The target was the CBM6 domain of mannan endo-1,4-beta-mannosidase from Thermothelomyces thermophilus: TTYEAEDAILSGTTVDTAQEGYTGSGYVTGFDEASDKITFEVESEATKLYDLSIRIAAIYGDKHTTVVLNGGASSDVSFPAGDTWVDVPAGQVLLNEGANTIEIVSNWGWYLVDSITLT

The starting binder was a nanobody (VHH): ELQLVESGGGLVQAGGSLTVSCAASGDTFGIRIMGWSRQAPGKERELVAEIFKGGNTHYADTVKGRFTISRDNAKNTLYLQMNSLKPEDTAMYYCAAVKKTYSGSYELHWGQGTQVTVSG

Co-folded model of the target and the binder:
Amino acid sequence: TTYEAEDAILSGTTVDTAQEGYTGSGYVTGFDEASDKITFEVESEATKLYDLSIRIAAIYGDKHTTVVLNGGASSDVSFPAGDTWVDVPAGQVLLNEGANTIEIVSNWGWYLVDSITLT
Amino acid sequence: ELQLVESGGGLVQAGGSLTVSCAASGDTFGIRIMGWSRQAPGKERELVAEIFKGGNTHYADTVKGRFTISRDNAKNTLYLQMNSLKPEDTAMYYCAAVKKTYSGSYELHWGQGTQVTVSG
């Protein structure tokens, strides 16, 4: 299941369309303060593990983000530099049955986020 | 229009030090992040250091402990102090700025670069 970043809850971040190749109506950027983030509200039919991937562009250089699951467990995810959109594996996440949150939080630098995918 | 002009590059012996500078002029409103990237011959450009408007800094592992990024807001000038230089640091060094426009969109601006050559 794929969740578009521009449809998520944005804190300090913004939707933009200047970089071509995004899906949906745009992508999210503006990670320019430590508290800036995207919060994805995701549903699961059961408590189970998912593989998380993030579709990004890091046109300014190699970057890192902090991924926070349900306001608790966090991990550092590396975004490789490039001028194209790529899907980056972000590890496994254990989602509870029902509602969950996955946050992409500002860390090392400015990058563009199109979507996340749980499989 | 935002303009970024780097200076201070040159030839330096391994183990030596050098400071490169980047003067920002023109439309400097809305700059949120400034940084230094470098490109060695035959390699991809890599970001080596950045500084956020609020003062937070980040460094690539390859330069951590040796390079220091700083910003003089009064002069609109970005600095990179490079110590303990190695031949591997030889590259064209580019200044970058990420600015938020009045319309809320973000723009990435690059300077034209200054060459740093480390011999030894």

The site lay mostly on target loops, combining aromatic Tyr60, Trp108 and Trp110 with acidic Asp32 and Glu33, while strands contributed Thr14, Asp16, Thr29 and Lys63. The binder's CDR1 met the acidic pair, CDR2 reached Lys63 and Trp108, and CDR3 spread from Thr14 to Tyr60, which framework residues also touched. Numbering is sequential along each chain, not by an antibody scheme.

All structures and outcomes here are a prediction model's estimates, and none was measured. Each variant was made from the baseline, the best design so far, and compared with it.

With asparagine in place of His58 in the binder's CDR2, predicted binding was essentially unchanged. Histidine had rested against target Asn107 and Trp108. Asparagine stayed against Trp108 and hydrogen-bonded to the Asn107 backbone, apparently an even trade. The starting design remained the baseline.

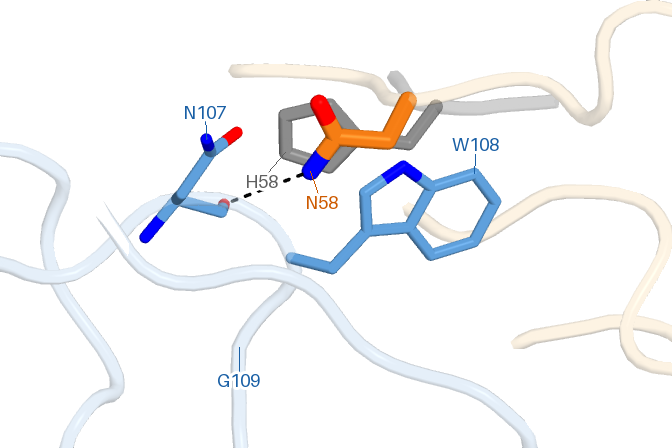
Asparagine (orange) in place of His58 (gray), with target Asn107, Trp108 and Gly109 (blue). Throughout, dashed lines are the polar contacts of just the one model drawn; the text counts only contacts that most of the models share.

Lysine in place of His58 ranked lower. The model could not settle on how this binder sat, leaving no new contacts to read. A flexible, charged chain may suit target Trp108 less than a flat ring or amide does.

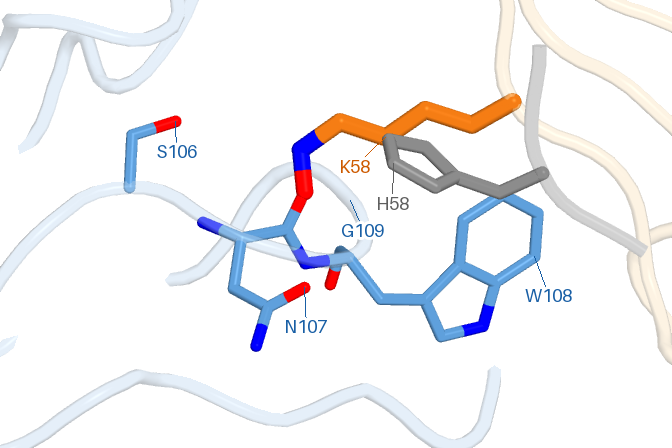
Lysine in place of His58, near target Asn107 and Trp108.

Lysine in place of Ile33 in CDR1, together with tyrosine in place of Val98 in CDR3, probably reduced predicted binding. Lys33 left target Trp110 and hydrogen-bonded to the backbone of Phe31 and Gly109, while Tyr98 left target Tyr60 and bonded to Thr29, Gly30 and Trp110. The binder's Gly35 and Leu47 also changed their hold on Tyr60, and its Glu50 lost the salt bridge to target Lys63. The new hydrogen bonds may not have repaid that disruption.

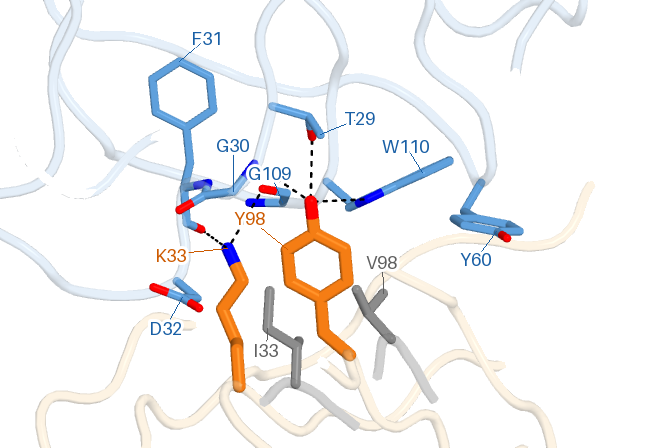
Tyrosine in place of Val98 and lysine in place of Ile33, with target Thr29, Phe31, Tyr60 and Trp110.

A variant with valine in place of both Tyr106 and Leu108 in CDR3 ranked lower and could not be placed reliably. The tyrosine had spanned target Thr14, Thr29, Gly30 and Trp110 and hydrogen-bonded to Asp32, while the leucine had covered Ile59, Tyr60 and Trp110. Valines were plausibly too short, though neither swap was tested alone.

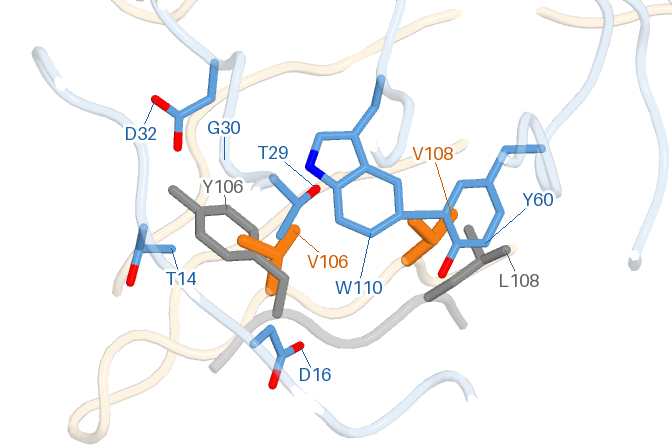
Valines in place of Tyr106 and Leu108, with target Thr29, Asp32, Tyr60 and Trp110.

Glycine in place of Tyr102 and phenylalanine in place of Tyr106, both in CDR3, reduced predicted binding. The modelled arrangement was again uncertain. Phenylalanine lacks the hydroxyl that had bonded to target Asp32. Tyr102 had no lasting contact, but glycine could have loosened the loop, so either swap might have been responsible.

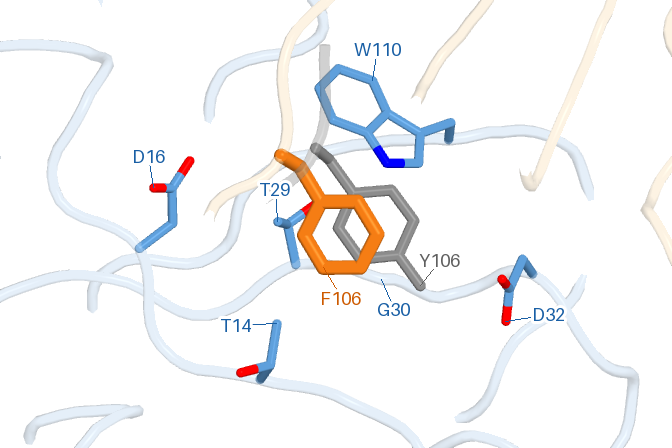
Phenylalanine in place of Tyr106, with target Thr14, Asp32 and Trp110.

Histidine in place of Ser105 in CDR3 ranked higher and became the baseline. Serine had only grazed target Asp16, whereas histidine lay against it and formed a hydrogen bond. The longer polar side chain seemed to reach an underused carboxylate without disturbing other contacts.

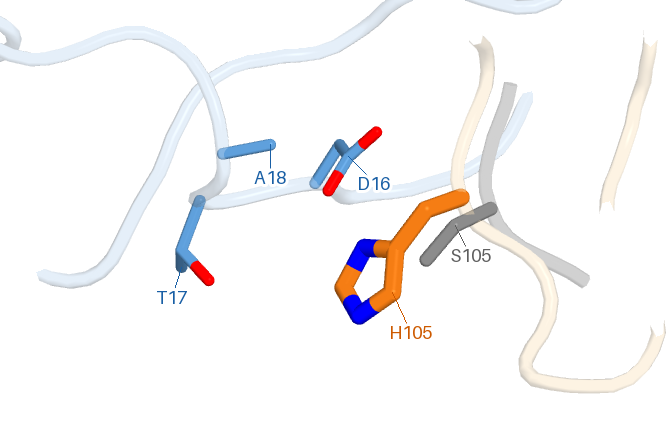
Histidine in place of Ser105, with target Asp16, Thr17 and Ala18.

Lysine in place of Arg32 in CDR1, with isoleucine in place of Val98, left predicted binding about the same. Lysine still touched target Asp32 but lacked arginine's salt bridges to Asp32 and Glu33. Isoleucine, like valine, sat against target Tyr60 and Trp110. The contacts did not explain why losing the bridges cost so little, and neither swap was kept.

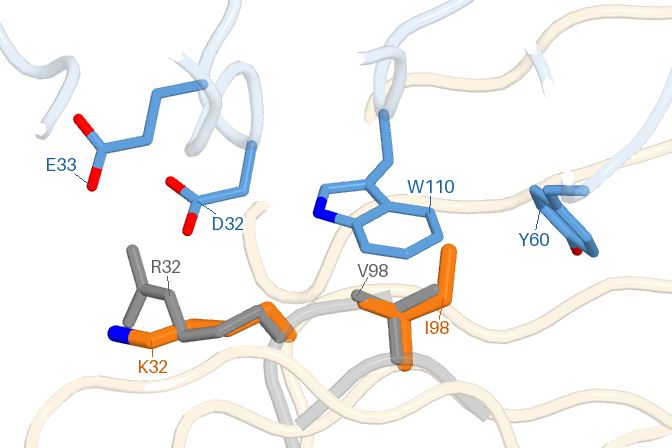
Isoleucine in place of Val98 and lysine in place of Arg32, with target Asp32, Glu33, Tyr60 and Trp110.

Phenylalanine in place of His58, paired with leucine in place of Lys100 in CDR3, improved predicted binding. Phenylalanine stayed against target Asn107 and Trp108, giving up a bond that histidine made to the Asn107 backbone in the baseline. The binder's Glu50 exchanged its hydrogen bond to target Gly109 for bonds to Tyr60 and Trp108. A nonpolar ring may suit Trp108, but position 100, despite making no stable contact, could have acted through loop shape or charge. Both swaps entered the baseline.

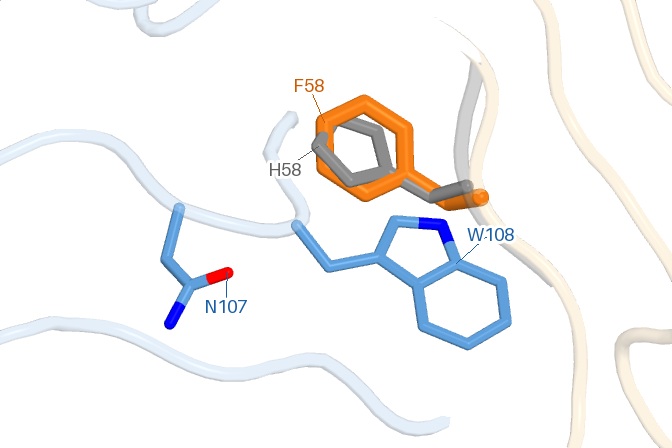
Phenylalanine in place of His58, with target Asn107 and Trp108.

With lysine in place of both Arg32 and CDR2's Asn56, the next variant ranked far lower. The salt bridges to target Asp32 and Glu33 disappeared, as did Asn56's faint touch on target Ala34. The binder's Gly35, Leu47 and Glu50 each lost an interaction with target Tyr60, suggesting a wider shift.

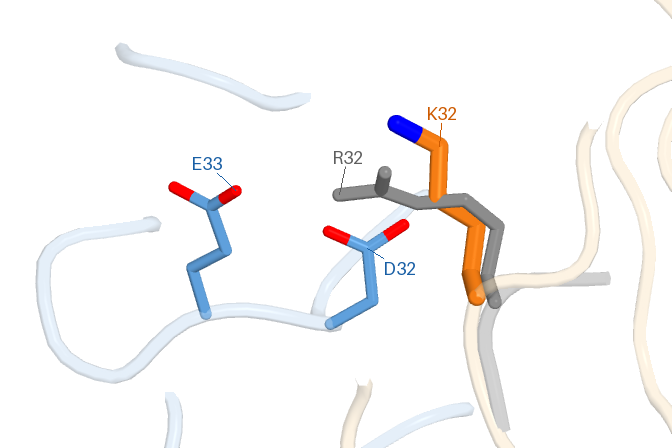
Lysine in place of Arg32, with target Asp32 and Glu33.

On its own, lysine in place of Arg32 probably reduced predicted binding. The same salt bridges went, along with Glu50's hydrogen bond to target Tyr60. This milder result implied that Lys56 had contributed to the previous large drop.

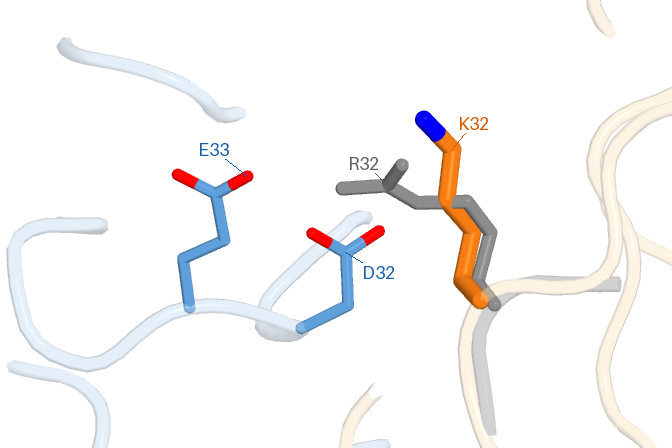
Lysine in place of Arg32, beside the target's Asp32 and Glu33.

Lysine in place of Arg32 plus tyrosine in place of Phe52 in CDR2 ranked far lower. Phenylalanine had lain against target Asp32, Glu33 and Gly109. Tyrosine left Glu33 for Trp108 and hydrogen-bonded to the Gly109 backbone, while the binder's Ile33 lost target Asp32 and its Leu47 lost Lys63. Accommodating the hydroxyl may have displaced the ring, compounding the missing salt bridges.

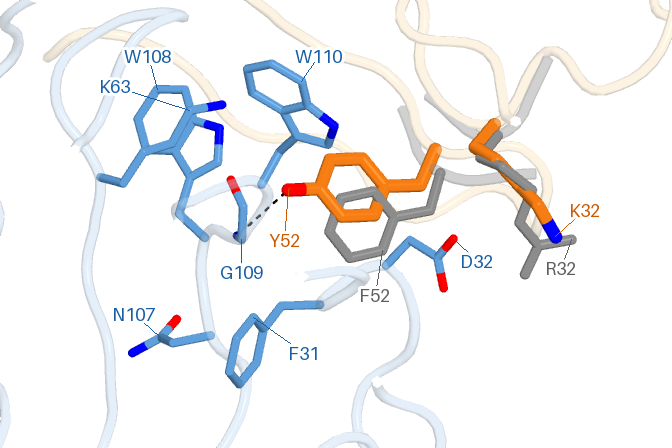
Tyrosine in place of Phe52 and lysine in place of Arg32, with target Asp32, Trp108 and Gly109.

Threonine in place of the binder's Phe58 greatly reduced predicted binding, and no dependable arrangement emerged. A short, branched side chain presumably could not cover target Asn107 and Trp108 as the flat groups of phenylalanine, histidine and asparagine had.

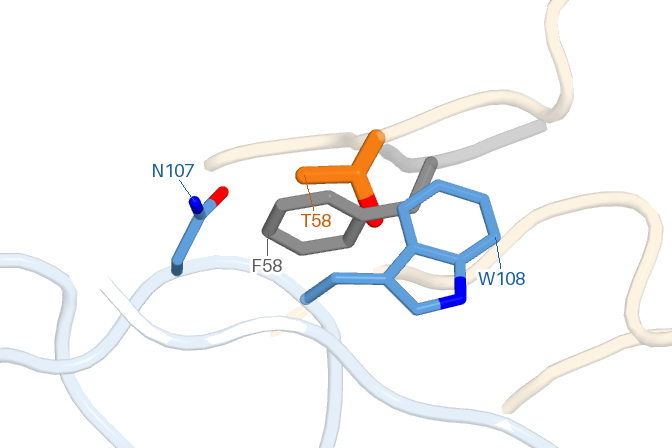
Threonine in place of Phe58, with target Asn107 and Trp108.

Lysine in place of Arg32 plus tryptophan in place of Phe52 ranked higher, and both were carried forward. Tryptophan kept phenylalanine's target partners, Asp32, Glu33 and Gly109, although the salt bridges and binder Gly35's bond to target Tyr60 were lost. Since lysine alone had probably hurt this same baseline, the gain pointed to tryptophan. Its broader ring may have covered the patch more fully, though no new contact accounted for the result.

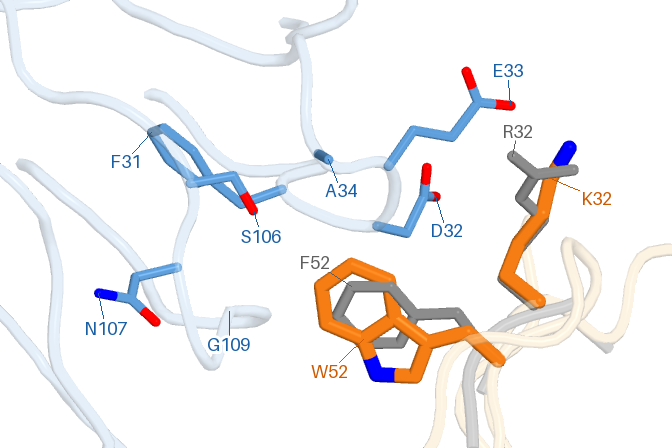
Tryptophan in place of Phe52 and lysine in place of Arg32, with target Asp32, Glu33 and Gly109.

Isoleucine in place of the binder's Asn56 ranked about level with the new baseline and was not kept. It settled against target Ala34, which asparagine had only brushed, but so small a nonpolar patch apparently offered little.

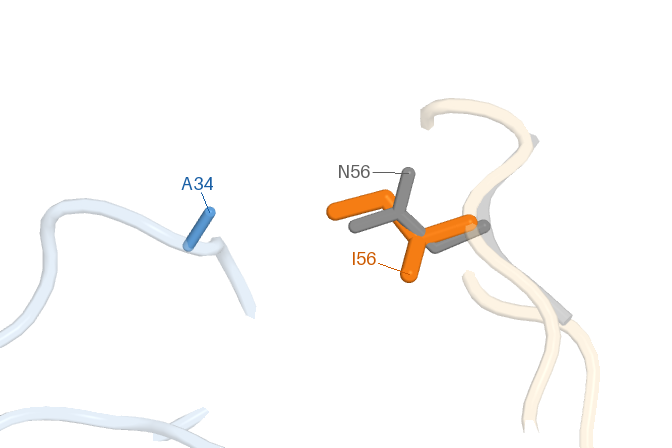
Isoleucine in place of Asn56, with target Ala34.

With alanine in place of Thr57 in CDR2, predicted binding was reduced. Neither residue touched the target consistently, yet target Tyr60 lost its hydrogen bond with binder Glu50 and regained the one with Gly35. Threonine, which favors strand conformations, may have helped hold CDR2 in shape.

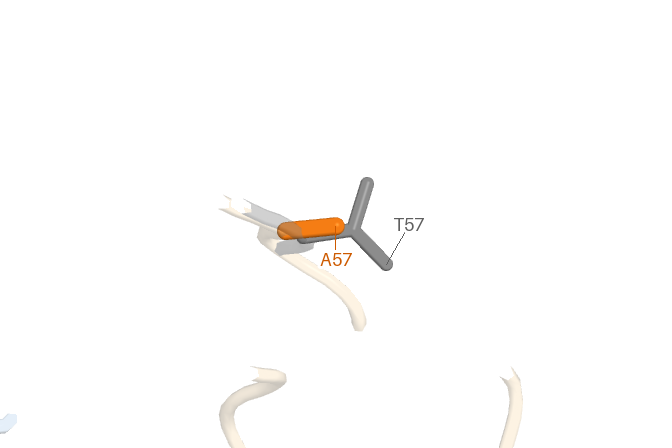
Alanine in place of Thr57, with no target residue near enough to draw.

The best design carried Lys32, Trp52, Phe58, Leu100 and His105, and ranked far higher than the start, with a confidently predicted interface: ELQLVESGGGLVQAGGSLTVSCAASGDTFGIKIMGWSRQAPGKERELVAEIWKGGNTFYADTVKGRFTISRDNAKNTLYLQMNSLKPEDTAMYYCAAVKLTYSGHYELHWGQGTQVTVSG

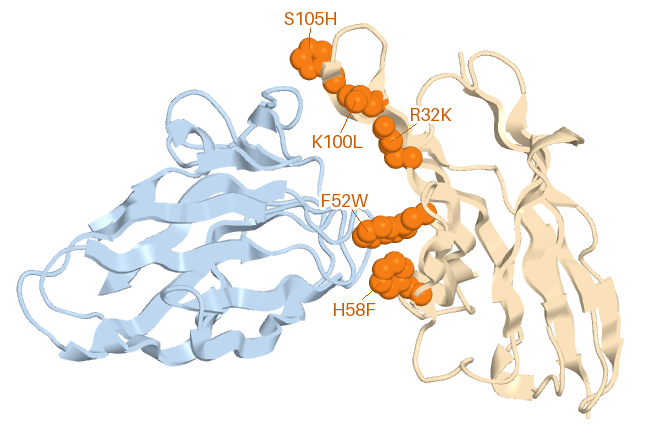
The final complex, with the target pale blue, the binder pale orange and the changed side chains as orange spheres.

The predictions favored a binder with broad rings on this target's loops: tryptophan at 52 over Asp32, Glu33 and Gly109, a flat side chain such as phenylalanine at 58 against Trp108, and tyrosine at 106 bonding to Asp32. They also rewarded histidine at 105, which reached target Asp16. The binder's nonpolar Ile33, Leu47, Val98 and Leu108 covered the target's aromatic residues, while its Glu50 linked target Tyr60, Lys63 and Trp108. Salt bridges from binder position 32 probably helped but were dispensable alongside Trp52.

The predictions disfavored lysine or threonine at 58, alanine at 57 and, at least alongside Lys32, tyrosine at 52 or lysine at 56. Paired swaps that removed Tyr106 also fared poorly, and new hydrogen bonds tended not to pay when they came at the expense of established contacts.